# A nanobody against phosphoribosyl-AMP cyclohydrolase

The target is bacterial phosphoribosyl-AMP cyclohydrolase, an enzyme of histidine biosynthesis. The site comprises the end of a helix, a strand in which acidic and hydrophobic residues mingle, and nearby loops. All structures and changes in binding described here are computed by a model, and none is measured.

Target sequence: MNNNIKCEEGAVFSPRFDANGLIVAVVSDADTLEVLMVAYMNEQALNQTLKTGIAHYWSRSRNTLWKKGETSGNFQDIEEIRVDCDQDALWLKVKVRGSGPTCHTGRKSCFYRRMDQQKKLFFKS

Starting nanobody sequence: EVQLVESGGGLVKPGGSLRLSCAASGFTGSIYAMAWFRQAPGKEREFVSKILRDGDIDYADSVKGRFTISRDNAKNSLYLQMNSLRAEDTAVYYCARTVLSRGIYRRIWGQGTLVTVSS

The two are predicted to dock like this:
Amino acid sequence: MNNNIKCEEGAVFSPRFDANGLIVAVVSDADTLEVLMVAYMNEQALNQTLKTGIAHYWSRSRNTLWKKGETSGNFQDIEEIRVDCDQDALWLKVKVRGSGPTCHTGRKSCFYRRMDQQKKLFFKS
Amino acid sequence: EVQLVESGGGLVKPGGSLRLSCAASGFTGSIYAMAWFRQAPGKEREFVSKILRDGDIDYADSVKGRFTISRDNAKNSLYLQMNSLRAEDTAVYYCARTVLSRGIYRRIWGQGTLVTVSS
Repeated sequence: MNNNIKCEEGAVFSPRFDANGLIVAVVSDADTLEVLMVAYMNEQALNQTLKTGIAHYWSRSRNTLWKKGETSGNFQDIEEIRVDCDQDALWLKVKVRGSGPTCHTGRKSCFYRRMDQQKKLFFKS
Repeated sequence: EVQLVESGGGLVKPGGSLRLSCAASGFTGSIYAMAWFRQAPGKEREFVSKILRDGDIDYADSVKGRFTISRDNAKNSLYLQMNSLRAEDTAVYYCARTVLSRGIYRRIWGQGTLVTVSS
């Protein structure tokens, strides 16, 4: 049987981590669907997210588990997790506690600049 | 097809107590957490308390020491004992479950039960 058919059509949650043990997570506001950030999870981060219902990521730069919102109180409560067709990416729909920013710059979303036709960046209003 | 039905809401004077119940039916997946949320008029829905599959419990700071979450797995039910109620506890209280079913990890919600704390 074709493994791609089982992965793409089956009912089993079977996330596919890359060669570094990471899976990408696209994170959006559960109400507006605005993309807030993109981060990576290893298996530990995914398991903690599922266990607690609060988003956990893997910090590649610090090489450590990252419970989003732990310092600010702006935890990301999971409303829904979807997988892409071959289960190598996750879509997290979250509610951010305390109405706080997701981005360390103080913005709601880390995607606060747009690119124009001249490859220049403009701030999203 | 999962249904969560809350009960036990009502009008109570400040300092009083209420016990909320939540019954679940129709679910056939993995349960990761059971929780209470509340929504006051004009406010966003906010976390109150949750109990994880392994029994770990969490409370919002505003309710610690006054509210107690519990579950009865045999009755497939969740409870919230609310003591020392205050006017700011007035809200619609929602039962929720975090589940994994058919490859989808998501929270499912009950219809809500109104709690009014007023003199």

Numbering is sequential along each chain rather than by an antibody scheme. The nanobody's CDR1 and CDR2 loops face the target helix at Leu50 to Thr52, while CDR3 runs along the target strand from Asp77 to Ile81. Each trial edits the best nanobody so far, called the baseline, and is compared with it.

## CDR3 along the target strand

The first trial is Thr98Asn, at a CDR3 threonine that makes no lasting contact with the target. The variant ranks far higher and becomes the baseline. Asn98 hydrogen-bonds to the backbone of target Ile78, probably because its amide reaches farther than the threonine hydroxyl. Other contacts shift too: binder Tyr32 meets target Lys51, binder Arg107 moves its salt bridge from target Glu79 to Asp77, and binder Lys50 loses a hydrogen bond to the backbone of target Thr52.

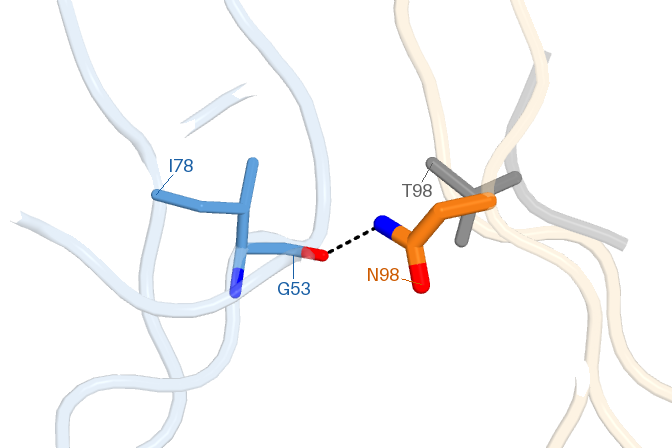
Thr98Asn, with the old side chain in gray, the new one in orange, and target Gly53 and Ile78 in blue. The close-ups each come from a single predicted structure, whose polar contacts are dashed; the text follows the consensus of the predictions, so the two can differ.

Tyr105Arg replaces a tyrosine that lies against target Leu50, Ile78 and Ile81, hydrogen-bonds to the Leu50 backbone, and pairs its own backbone with that of Ile81. Predicted binding is far worse, and the tyrosine stays. No reliable pose emerges, but a charged side chain is plausibly a poor substitute for a ring that covers a hydrophobic patch and presents a hydroxyl at its edge.

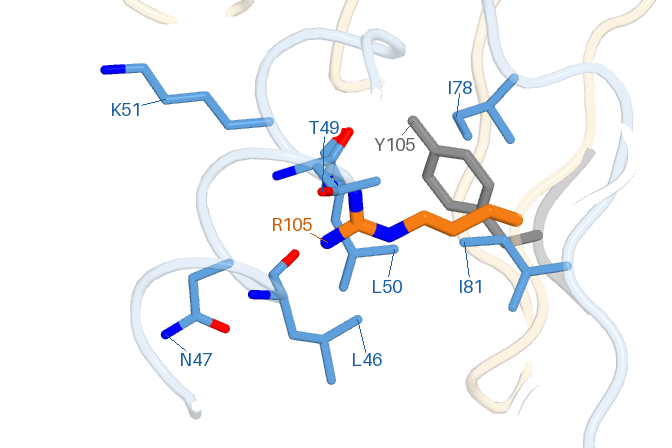
Tyr105Arg laid onto the baseline pose, among target residues including Leu50, Ile78 and Ile81.

## Contacts spanning helix and strand

Tyr32Lys + Arg106Lys changes a CDR1 ring resting on target Leu50 and Lys51, and a CDR3 arginine resting on target Glu80. The pair ranks far lower and is dropped. The complex cannot be modelled with confidence. Trading a ring for a positive charge near target Lys51 may be costly, although the two edits are not separated.

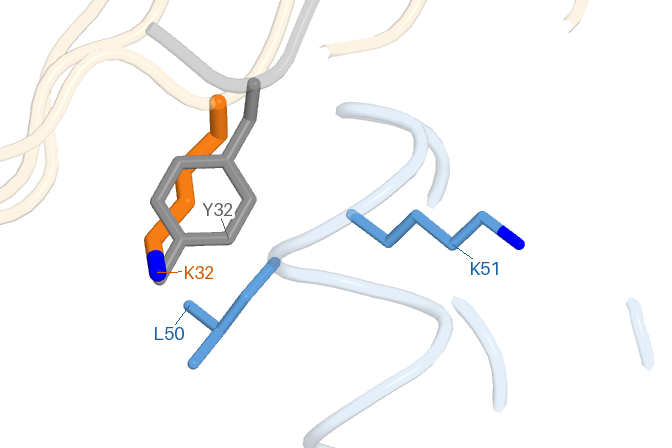
Tyr32Lys beside target Leu50 and Lys51.

The next trial is Leu52Tyr + Asn98Ser + Gly103Lys. The leucine touches target Lys51 and Thr52, the asparagine bonds to target Ile78, and the glycine grazes target Ala11 and Phe13. The modelled interaction gets weaker, so the baseline stands. Tyr52 keeps the same partners, and Lys103 gains packing along target Gly10 to Phe13 as well as hydrogen bonds to the target backbone. Ser98, however, loses the bond to Ile78, and some packing elsewhere disappears. These losses may outweigh the gains: new contacts alone do not guarantee a better design.

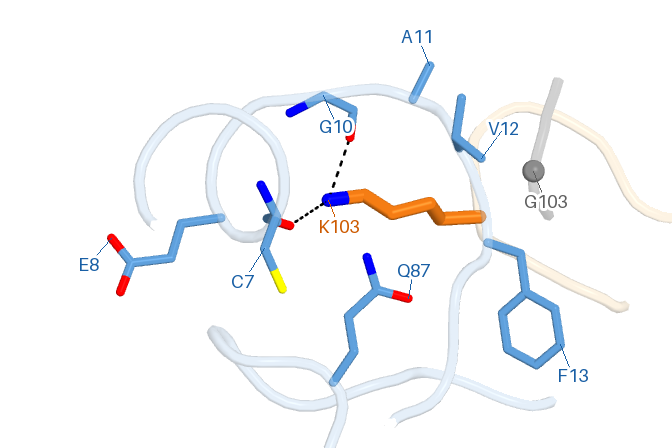
Gly103Lys with target residues including Cys7, Gly10, Ala11 and Phe13.

In Ala33Ser + Arg106Asn + Arg107Trp, the original alanine only brushes target Lys51 and Thr52, and Arg106 contacts target Glu80. Arg107 forms a salt bridge with target Asp77 and pairs backbones with Glu79. The combination is predicted to be strongly deleterious and is discarded. There is no dependable pose, but removing two positive charges beside an acidic strand is a reasonable explanation.

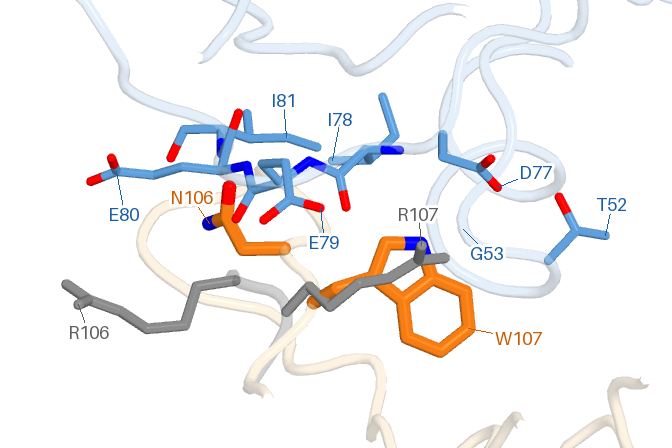
Arg107Trp and Arg106Asn laid onto the baseline pose, along target Asp77 to Ile81.

Tyr32His + Asp54Ile + Arg106Leu alters the ring on target Leu50 and Lys51, an aspartate salt-bridged to Lys51, and the arginine on target Glu80. This variant ranks far lower and is not kept. Its placement is uncertain. Isoleucine cannot form the salt bridge and histidine offers a smaller ring, so a poorer hold on the helix may contribute.

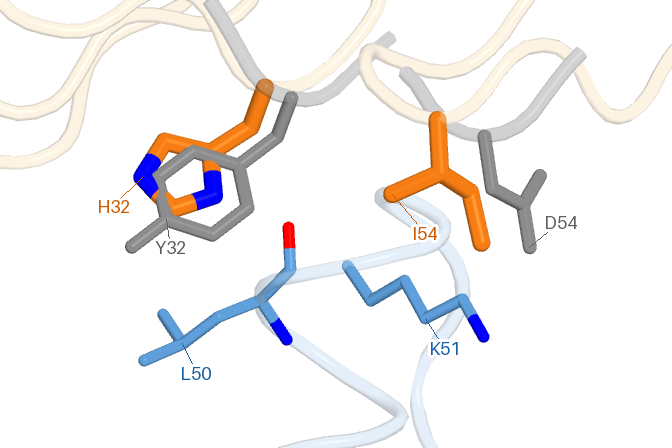
Tyr32His and Asp54Ile near target Leu50 and Lys51.

Ala33Ser + Arg107Tyr revisits the alanine beside the target helix and the arginine on target Asp77 and Glu79. The variant is predicted to bind worse, leaving the baseline unchanged. Ser33 finds no steady partner. Tyr107 keeps the backbone pairing and lies against target Ile78 and Glu79, but has no charge for a salt bridge. Binder Asn98 and Trp109 also lose their hydrogen bonds to the strand. New framework salt bridges, from binder Glu44 to target Lys95 and binder Arg45 to target Asp31, apparently do not compensate.

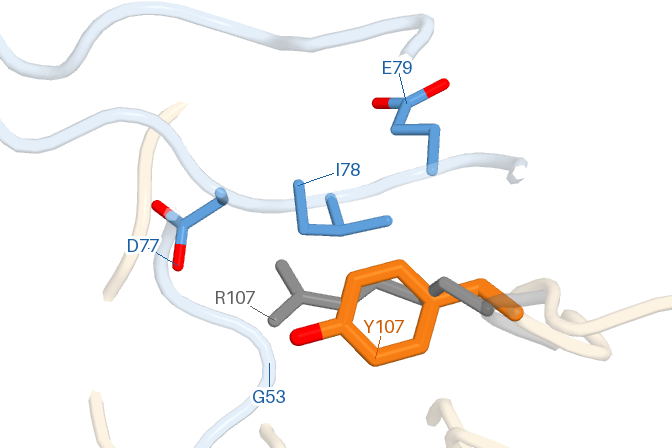
Arg107Tyr with target Gly53, Asp77, Ile78 and Glu79.

## CDR2 around target Lys51

Asp56Glu lengthens an acidic side chain that has no stable target contact. The edit is predicted to be neutral and is not adopted in this trial. Glu56 reaches target Lys51 to form a salt bridge, while binder Tyr32 loses its contact with that lysine. The gain and loss may cancel.

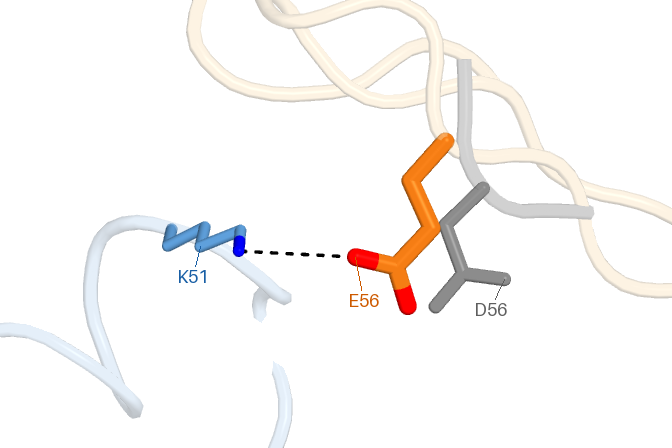
Asp56Glu beside target Lys51.

Leu52Glu + Asp54Trp + Arg106Asn replaces the leucine covering target Lys51 and Thr52, the aspartate paired with Lys51, and the arginine on target Glu80. The modelled interaction gets much weaker, and the edits are set aside. With no trustworthy pose, one can only infer that an acid at position 52 may not make up for disturbing the existing packing and salt bridge.

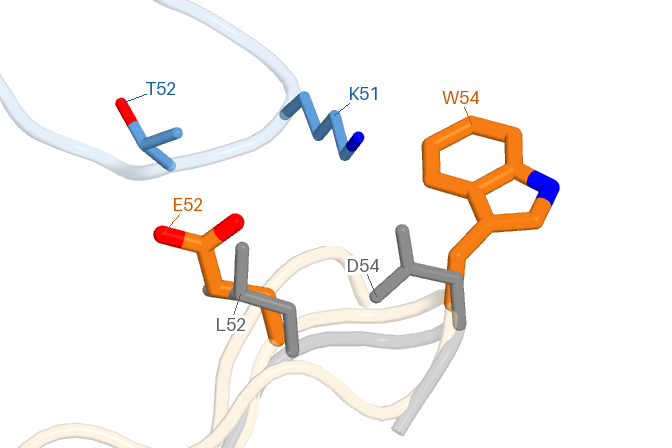
Leu52Glu and Asp54Trp laid onto the baseline pose, with target Lys51 and Thr52.

## The acidic strand and the neighbouring helix

Tyr32Thr + Tyr105Gln + Arg107Gln changes both rings that touch target Leu50, along with the arginine paired with target Asp77. The result ranks far below the baseline, which is retained. The model finds no convincing arrangement, plausibly because these neutral polar residues supply neither aromatic packing nor a complementary charge.

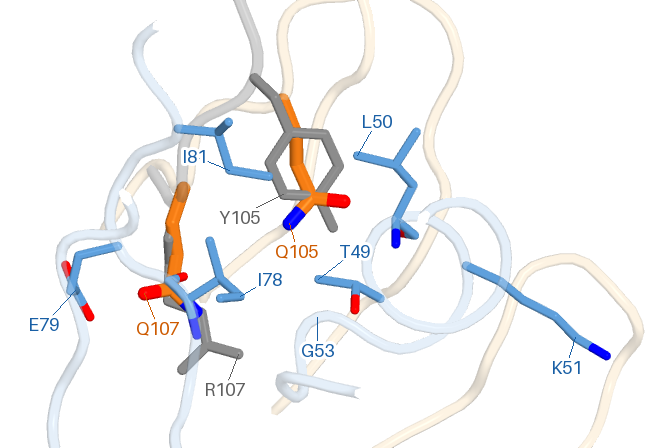
Tyr105Gln and Arg107Gln laid onto the baseline pose, near target Leu50, Ile78, Glu79 and Ile81.

Ile31Thr + Arg107Lys edits a CDR1 isoleucine with no persistent target contact and the same arginine at target Asp77. The pair is predicted to be beneficial and becomes the baseline. Lys107 keeps the backbone pairing with target Glu79 and now forms its salt bridge there, while binder Lys50 regains its hydrogen bond to target Thr52. Thr31 makes no steady contact, but an indirect effect is possible, so the gain cannot be assigned to the lysine alone.

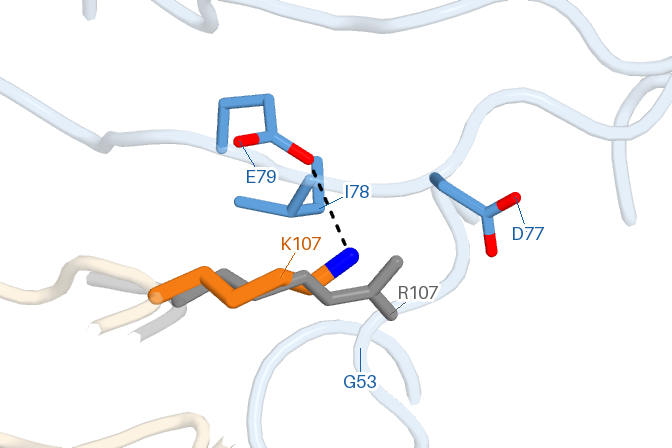
Arg107Lys with target Gly53, Asp77, Ile78 and Glu79.

Arg53Ala + Arg106Met + Lys107Arg changes an arginine without a regular target partner, the arginine on target Glu80, and the lysine paired with target Glu79. The variant ranks lower and is dropped. Ala53 stays out of contact, Met106 only skims Glu79 and Glu80, and Arg107 returns to target Asp77. Binder Lys50 loses its bond to target Thr52, though it also moves away from the like charge of target Arg97. That lost bond and the looser contact at position 106 may explain the decline.

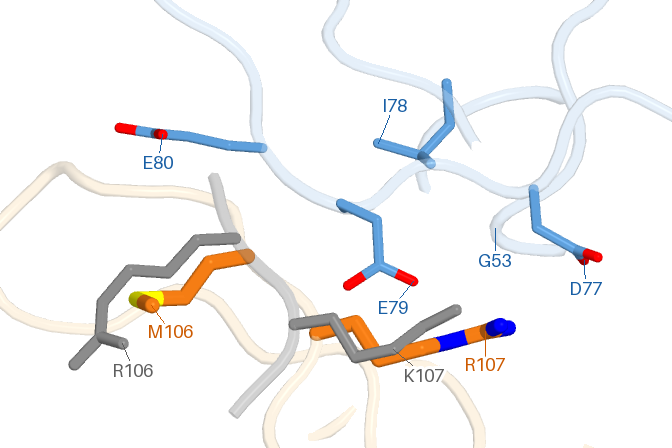
Lys107Arg and Arg106Met along target Asp77 to Glu80.

In Ala33Leu + Asp56Glu + Lys107Arg, the alanine and aspartate start in marginal contact with target Lys51, and the lysine is paired with target Glu79. The modelled interaction gets stronger, and all three edits enter the baseline. Leu33 rests against target Thr52, Glu56 forms a salt bridge with target Lys51, and Arg107 forms one with target Asp77. Because Asp56Glu was neutral alone and Lys107Arg also appeared in a lower-ranked variant, the added leucine packing is an attractive explanation, but no trial isolates it.

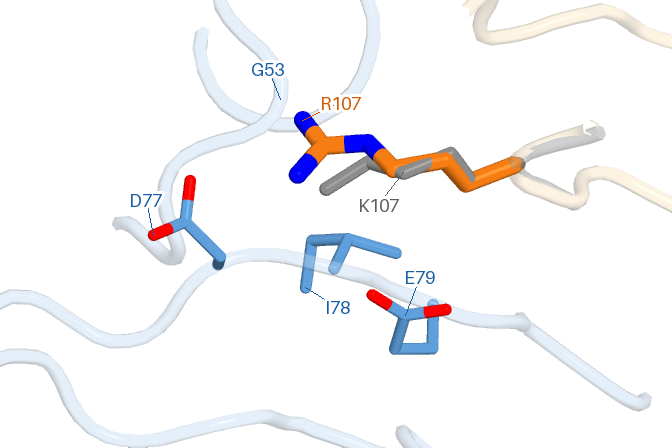
Lys107Arg beside target Gly53, Asp77, Ile78 and Glu79.

## The CDR3 tip and the target loops

Asn98Val + Arg102Phe + Gly103Trp replaces the asparagine bonded to target Ile78, an arginine that grazes target Ala11, and a glycine whose backbone bonds to that of Ala11. The variant is predicted to bind far worse and is not carried forward. Its pose is unresolved. Valine cannot supply the side-chain hydrogen bond, and the two added rings might also disturb the loop.

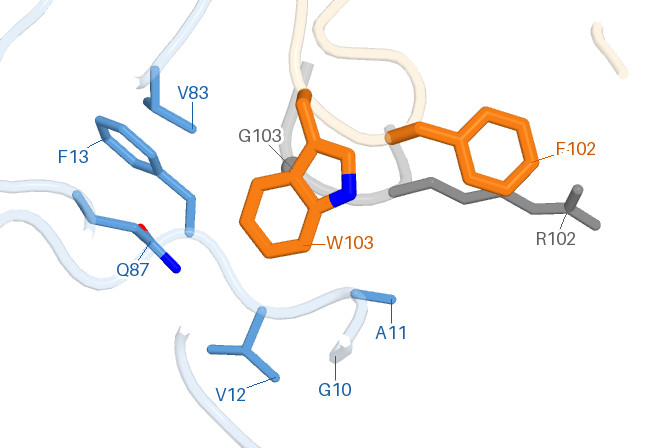
Gly103Trp and Arg102Phe near target Gly10 to Phe13, Val83 and Gln87.

Lys50Ser + Gly103Tyr + Arg106His changes the lysine that bonds to target Thr52 close to target Arg97, the glycine at target Ala11, and the arginine on target Glu80. The variant ranks about the same, and the baseline is kept. Ser50 makes no sustained contact, Tyr103 leans on Ala11 without the backbone bond, and His106 still touches Glu80. Relief of charge repulsion may offset the lost bonds. In this combination, at least, position 103 accepts a ring and position 106 does not require arginine.

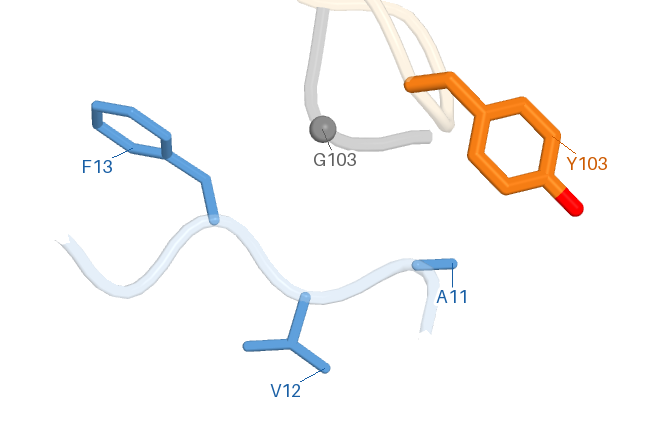
Gly103Tyr with target Ala11, Val12 and Phe13.

## The whole interface

The best design carries Ile31Thr + Ala33Leu + Asp56Glu + Thr98Asn, with position 107 back at its original arginine. It ranks far higher than the start, and its interface is predicted with confidence.

Final nanobody sequence: EVQLVESGGGLVKPGGSLRLSCAASGFTGSTYLMAWFRQAPGKEREFVSKILRDGEIDYADSVKGRFTISRDNAKNSLYLQMNSLRAEDTAVYYCARNVLSRGIYRRIWGQGTLVTVSS

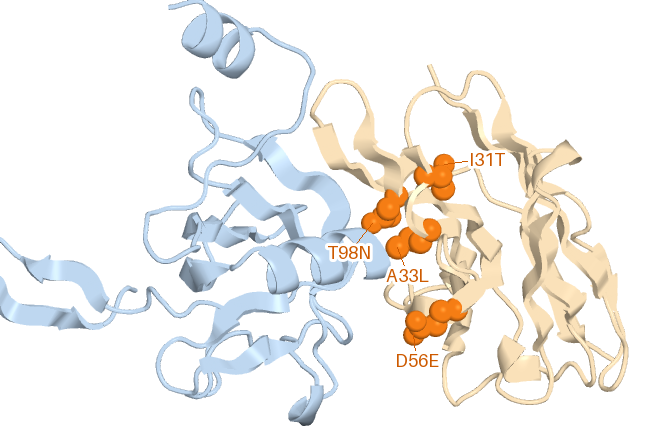
The final complex, with the target in pale blue, the binder in pale orange, and side chains that differ from the start as orange spheres.

The predictions favor a binder anchored to the target strand through CDR3. The clearest evidence, from single edits, supports Asn98 for its hydrogen bond to the backbone of target Ile78, and Tyr105 for its fit against target Leu50, Ile78 and Ile81. They also favor arginine or lysine at binder position 107, opposite target Asp77 and Glu79, and a residue at 106 that stays in contact with target Glu80.

At the helix, where the evidence comes mostly from combined edits, the favored binder packs Tyr32, Leu33 and Leu52 against target Leu50 to Thr52 and offers the acids Asp54 and Glu56 to target Lys51, though Glu56 alone brings no predicted gain. The predictions argue against giving up the amide at 98, replacing the interface tyrosines with polar or charged residues, removing the charge at 54 or 107, or adding peripheral contacts at the expense of hydrogen bonds to the strand.